User: How can a nanobody grip a mostly helical surface that mixes charged side chains, which favor water, with aromatic rings, which favor burial? The target is a DUF982 domain-containing protein from Mesorhizobium.

Target: MNDRMFDNPVFVSEWKSLVQEIACLEDALEFLYEWPKNRRGPIYQTALRACQRAFDSGYPLSAARDAFAGFAKSANILEAVGTPPPWMLAPANHGGVAT

Starting nanobody: EVQLVESGGGLVQPGGSLRLSCAASGFRFRFSTMYWVRQAPGKGLEWVATIDTEGDETYYVDSVKGRFTISRDNAKKSLYLQMNSLRAEDTAVYYCARGGASIIEYPDLLSLIQYRGQGTLVTVSS

Structure prediction before any mutation:
Amino acid sequence: MNDRMFDNPVFVSEWKSLVQEIACLEDALEFLYEWPKNRRGPIYQTALRACQRAFDSGYPLSAARDAFAGFAKSANILEAVGTPPPWMLAPANHGGVAT
Amino acid sequence: EVQLVESGGGLVQPGGSLRLSCAASGFRFRFSTMYWVRQAPGKGLEWVATIDTEGDETYYVDSVKGRFTISRDNAKKSLYLQMNSLRAEDTAVYYCARGGASIIEYPDLLSLIQYRGQGTLVTVSS
Repeated sequence: MNDRMFDNPVFVSEWKSLVQEIACLEDALEFLYEWPKNRRGPIYQTALRACQRAFDSGYPLSAARDAFAGFAKSANILEAVGTPPPWMLAPANHGGVAT
Repeated sequence: EVQLVESGGGLVQPGGSLRLSCAASGFRFRFSTMYWVRQAPGKGLEWVATIDTEGDETYYVDSVKGRFTISRDNAKKSLYLQMNSLRAEDTAVYYCARGGASIIEYPDLLSLIQYRGQGTLVTVSS
């Protein structure tokens, strides 16, 4: 079975969840199918259709990835992996252990 | 390998009911649109019903609308066809078939011929 890998994964998290890597169309479809039905608005539907069409080889993989990322952004679950977290930028200095 | 096993056919009088089942294995059932198709004796293959991956969208050939209901149970990897108010013209071998992730109301019947399974015979006779 072919996994239809994205060039760049989409990382998502909800407020109380660990960061989840969406690396391929199968990951994206599984995530979309688990999404609550009462939160499935037009941006969700666009992403679902794009991922389904790409899975059937009728739509570009990169466009489906971008549609999924757009859904994730609209749902406020998209993680900004291209920007280092502040803690990765901070420390030439090892001293300040609080706990 | 992909396997589709139909069951639930039989002999029934006109006006009666039957429930067909299809057990699926060897593929991601949750990701597949599913179909029922039928072949009457001496006739070609006819599309009967379609259901999307979530069970939210269903489509039927006009001759069965209001009488047949397609449904699915993704946890059990099973497809169903509830057939009510059966008529003699519903007599056929019934097959389940898998499709792609996108719903297509009218499937390519040539690709559906490639399914594994014997079908289940429904006979509606007085």

Model: In principle, by pairing the charges and covering the rings. Every structure and binding effect here comes from computation, not measurement. Numbering is sequential along each chain, and all replacements are in the binder.

User: Binder Ser32, in CDR1, has no lasting target contact. Does S32Y strengthen or weaken the complex?

Model: It strengthens the predicted complex, and this mutant becomes the working design. Tyrosine rests against target Phe55, probably covering surface that serine cannot reach.

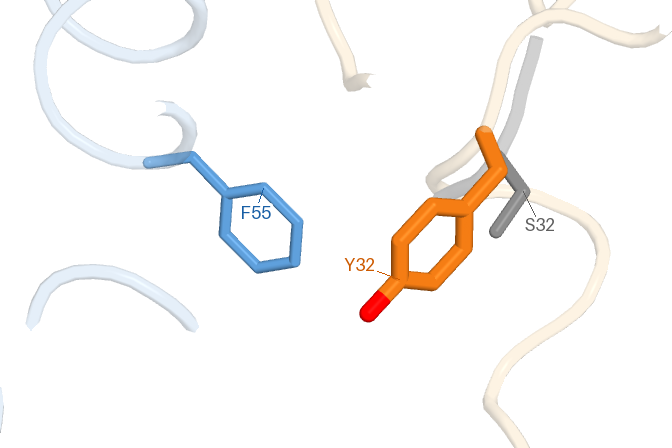
S32Y beside target Phe55, with the old side chain gray, the new one orange and target residues blue. Throughout, dashed lines are the polar contacts of just the one model drawn; a bond that most other predictions lack is treated as absent in the text.

User: Binder Thr53, in CDR2, lies against target Tyr33 and hydrogen-bonds to it. Is T53Q neutral for binding?

Model: Yes, about neutral in the prediction, so threonine stays. Glutamine, also polar, keeps both interactions.

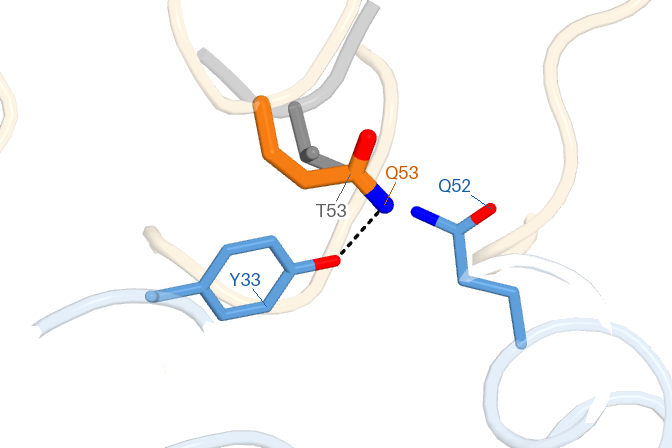
T53Q beside target Tyr33 and Gln52.

User: Binder Arg28, in CDR1, forms a salt bridge with target Glu30. Tell me what R28T does to affinity.

Model: It raises predicted affinity and joins the working design. Threonine makes no persistent target contact, so the contacts don't explain the gain.

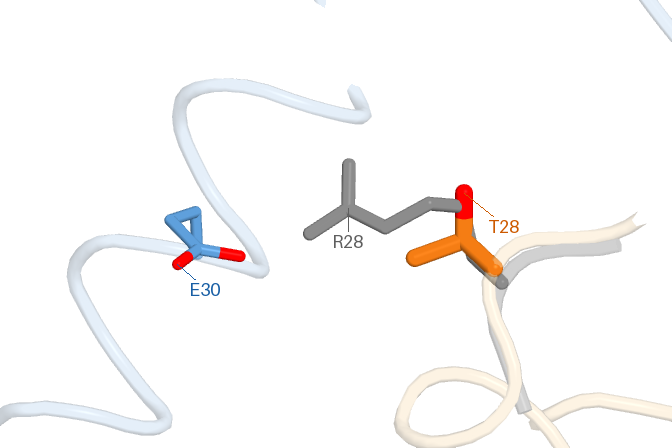
R28T beside target Glu30.

User: Binder Arg30 pairs with target Glu30 and Glu34, and binder Asp56 with target Lys37. Assume R30N and D56W are introduced. Is binding predicted to drop?

Model: Yes, steeply, and the mutant has no reliable bound arrangement. Losing salt bridges from both CDR1 and CDR2 is a plausible cause, though the two effects cannot be separated.

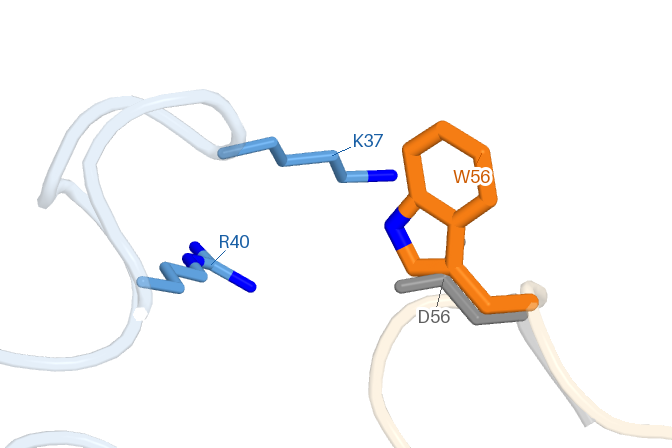
D56W overlaid on the working design's pose, beside target Lys37 and Arg40.

User: Does R30H alone, replacing that partner of target Glu30 and Glu34, strengthen or weaken the complex?

Model: It greatly weakens the modelled complex, leaving its geometry uncertain. Histidine is shorter and mostly uncharged, so it probably cannot pair with those glutamates.

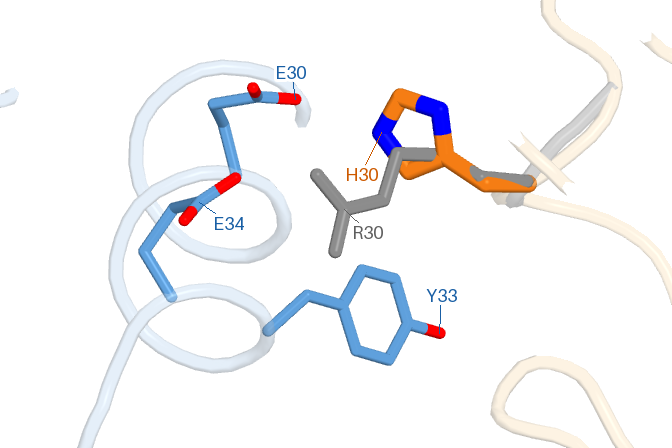
R30H overlaid on the working design's pose, beside target Glu30, Tyr33 and Glu34.

User: R30F replaces the same bridging arginine, while E105R alters a CDR3 residue with no regular target contact. Is the pair neutral?

Model: No, it is predicted to be detrimental. Phenylalanine leans on target Tyr33, and binder Arg105 finds no lasting partner. The ring probably cannot repay the lost salt bridges, though E105R may contribute.

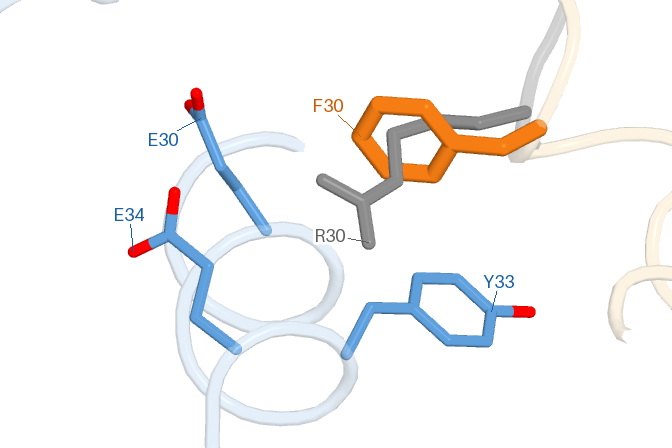
R30F beside target Glu30, Tyr33 and Glu34.

User: Binder Ile104, in CDR3, has no sustained target contact. What does I104Y do to affinity?

Model: It sharply lowers computed affinity, and no dependable pose emerges. The contacts offer no explanation; perhaps the larger ring disturbs the loop.

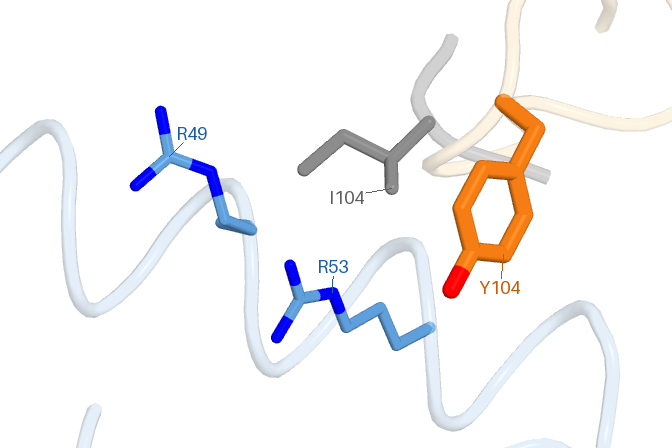
I104Y overlaid on the working design's pose, beside target Arg49 and Arg53.

User: Binder Ala101, in CDR3, nestles against target Gln52 and Phe55, its backbone hydrogen-bonded to target Asp56. With A101Y, is binding predicted to drop?

Model: Yes, by a lot, and the binder cannot be placed with confidence. Tyrosine is probably too bulky for a space that suits a methyl group.

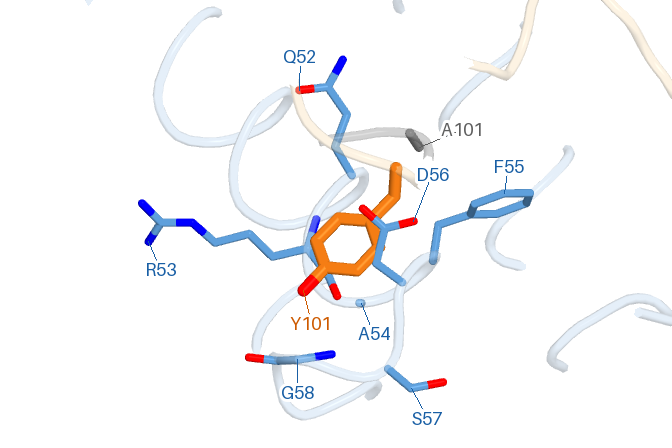
A101Y overlaid on the working design's pose, beside target residues including Gln52, Phe55 and Asp56.

User: Binder Phe31 touches target Glu26, Leu29, Glu30, Tyr33 and Phe55, and the backbone of binder Ser102 hydrogen-bonds to target Asp56. Do F31L and S102T together strengthen or weaken the complex?

Model: They strengthen it in the prediction, and both join Tyr32 and Thr28 in the working design. Leucine keeps those contacts except target Glu30, while threonine bonds to target Asp56 through both backbone and side chain. A better nonpolar fit, the side-chain bond or both could be responsible.

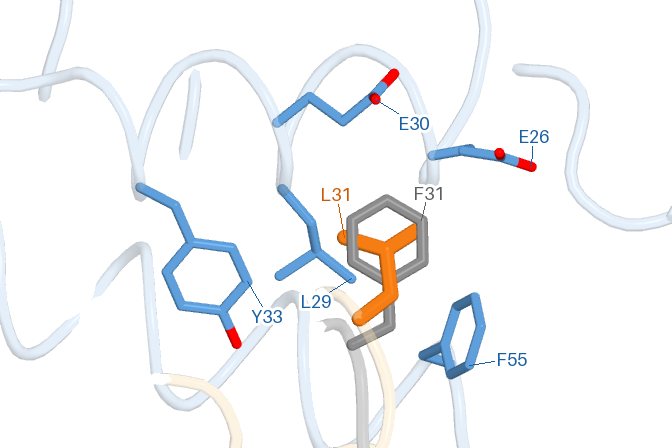
F31L beside target Glu26, Leu29, Glu30, Tyr33 and Phe55.

User: Binder Thr53 still touches and hydrogen-bonds to target Tyr33, while binder Gly100, in CDR3, grazes target Asp56. Is T53M with G100H neutral for binding?

Model: No, it is predicted to be highly detrimental, with no trustworthy placement of the binder. Methionine lacks threonine's hydroxyl, and histidine may crowd a loop that needs glycine; either could be the cause.

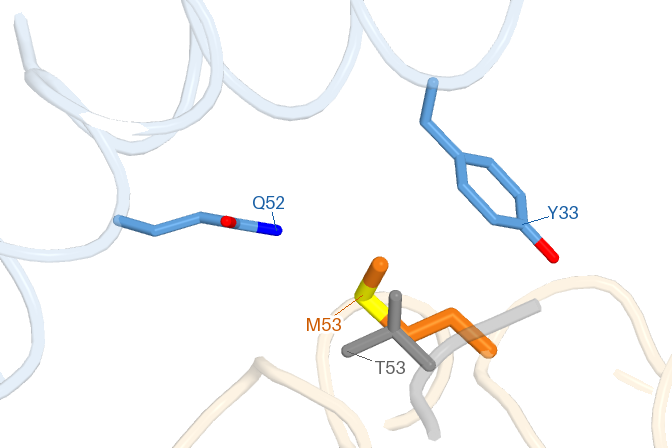
T53M beside target Tyr33 and Gln52.

User: Binder Thr28 now hydrogen-bonds to target Glu26. Tell me what T28R does to affinity.

Model: It raises predicted affinity, so arginine returns to the working design. It lies along target Glu26 and forms salt bridges with target Asp27 and Glu30, while binder Thr102 gains contact with target Gln52. Since the opposite replacement helps before F31L and S102T, arginine's value may depend on its surroundings.

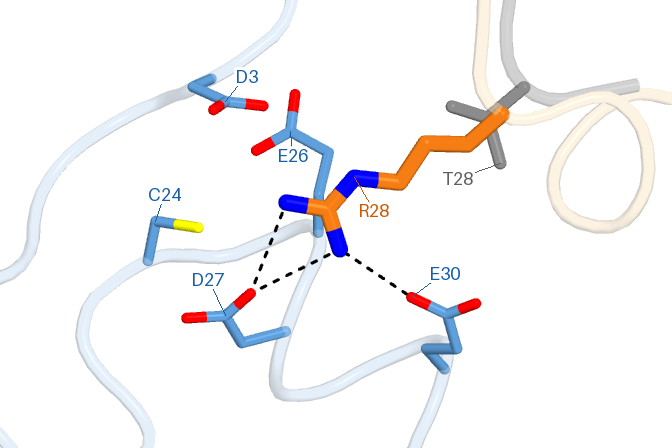
T28R beside target residues including Glu26, Asp27 and Glu30.

User: Binder Tyr32 rests against target Phe55. Assume Y32S is introduced. Is binding predicted to drop?

Model: Yes, it is. Serine loses that contact, and although binder Arg28 now also lies against target Glu30, this apparently does not make up for the missing ring.

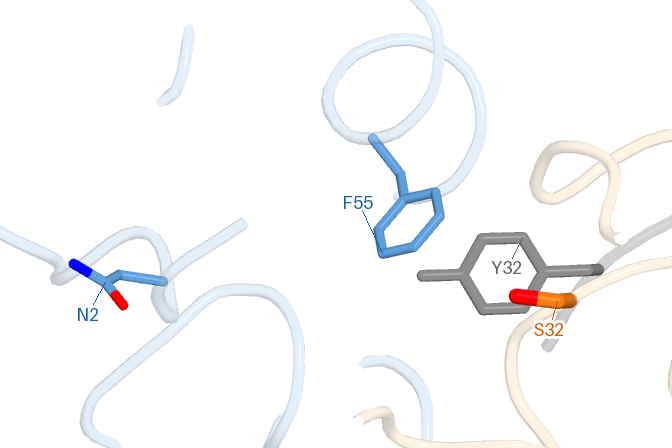
Y32S beside target Asn2 and Phe55.

User: Y32T replaces that same neighbor of target Phe55, and T53A the hydrogen-bond partner of target Tyr33. Do they strengthen or weaken the complex?

Model: They weaken the computed complex severely. Both new residues still touch their respective rings, but the hydrogen bond to target Tyr33 disappears, and binder Thr102 loses target Gln52. The smaller side chains and the missing bond may both matter.

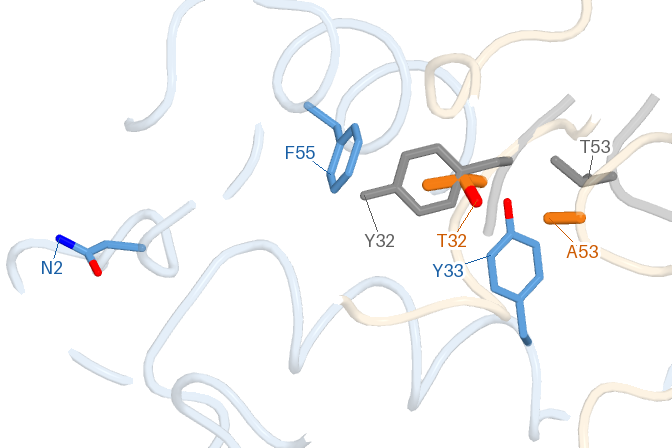
Y32T and T53A beside target Asn2, Tyr33 and Phe55.

User: In CDR3, binder Arg98 just brushes target Asn2, while binder Ala101 meets target Gln52, Phe55 and Asp56. Is R98L with A101G neutral?

Model: No, predicted binding is far worse. Binder Leu98, Val2 and Phe27 now contact target Met1, but glycine only skims target Phe55 and Asp56, without the backbone hydrogen bond. Removing the methyl may loosen the loop, though neither replacement is assessed alone.

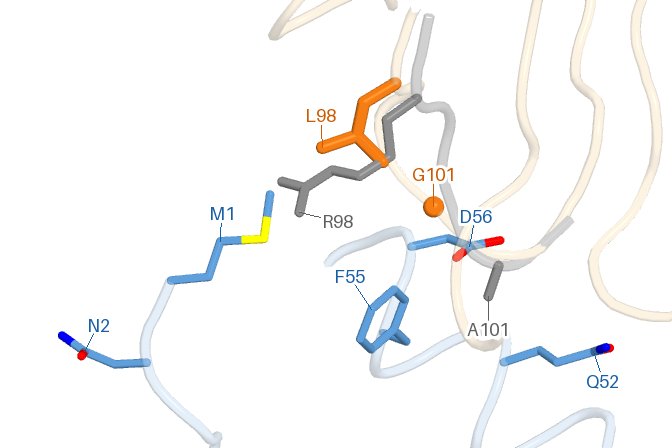
A101G and R98L beside target Met1, Asn2, Gln52, Phe55 and Asp56.

User: Binder Leu31 now sits against target Glu26, Leu29, Glu30 and Tyr33. What does L31P do to affinity?

Model: It lowers modelled affinity drastically, leaving the bound position unresolved. Proline offers less nonpolar surface and restricts the backbone, so it may distort CDR1.

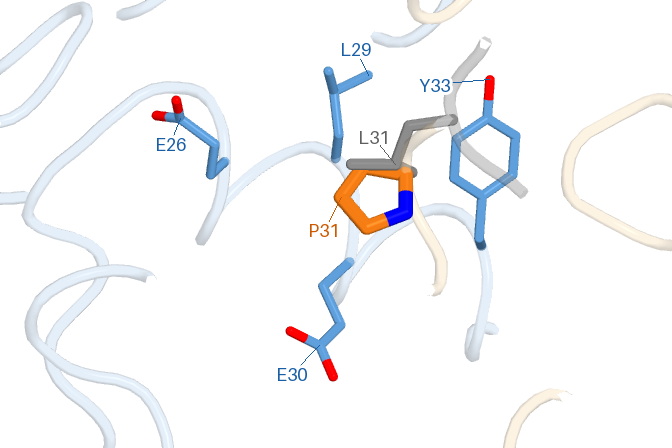
L31P beside target Glu26, Leu29, Glu30 and Tyr33.

User: Suppose Y32T alone replaces the tyrosine against target Phe55. Is binding predicted to drop?

Model: Yes, though less than with T53A added. Threonine still reaches target Phe55 but probably covers less of it. The comparison suggests that T53A carries its own cost, plausibly the lost hydrogen bond.

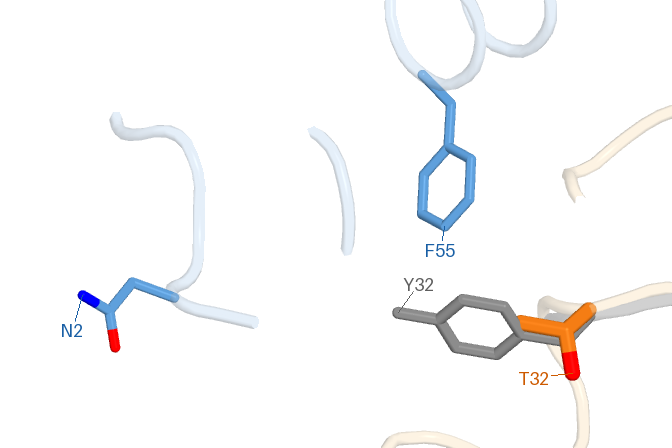
Y32T beside target Asn2 and Phe55.

User: Binder Thr58, in CDR2, makes no consistent target contact. Does T58K strengthen or weaken the complex?

Model: Neither appreciably, in the prediction, so threonine stays. Lysine also finds no regular partner, probably because this position lies outside the interface.

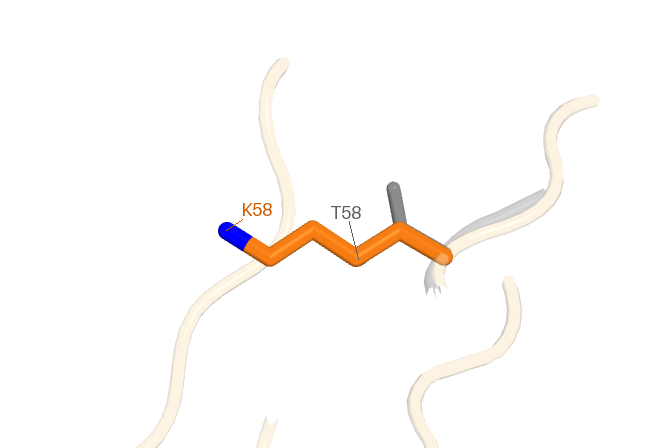
T58K, with no target residue close enough to be drawn.

User: Which design ranks best overall?

Model: The working design, carrying F31L, S32Y and S102T, with Arg28 as at the start. Its predicted binding is far better than the starting nanobody's, and its interface is modelled with confidence.

Final nanobody: EVQLVESGGGLVQPGGSLRLSCAASGFRFRLYTMYWVRQAPGKGLEWVATIDTEGDETYYVDSVKGRFTISRDNAKKSLYLQMNSLRAEDTAVYYCARGGATIIEYPDLLSLIQYRGQGTLVTVSS

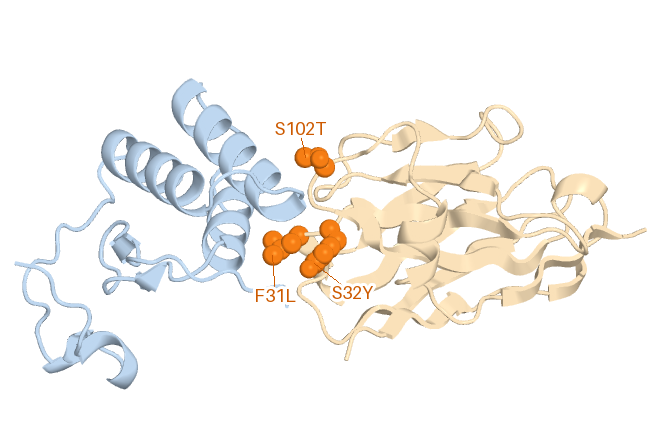
The final complex, with the target pale blue, the binder pale orange and side chains that differ from the start as orange spheres.

User: What does this target want from a binder?

Model: In CDR1, the predictions favor long, positive side chains facing the acidic helix: binder Arg30 against target Glu30 and Glu34 and, in the final setting, binder Arg28 against target Asp27 and Glu30. They also favor nonpolar cover, with binder Leu31 over target Leu29 and Tyr33, and the ring of binder Tyr32 on target Phe55.

In CDR2, they favor a hydrogen-bonding side chain at position 53, threonine or glutamine, for target Tyr33. Binder Glu54 and Asp56 supply negative charges for target Arg40 and Lys37, though neither contribution is isolated. In CDR3, they favor small Ala101 and hydroxyl-bearing Thr102, both hydrogen-bonded to target Asp56, with Thr102 sharing its credit with Leu31.

They disfavor replacing binder Arg30, putting proline at 31, shrinking Tyr32, or placing bulky tyrosine at 101 or 104.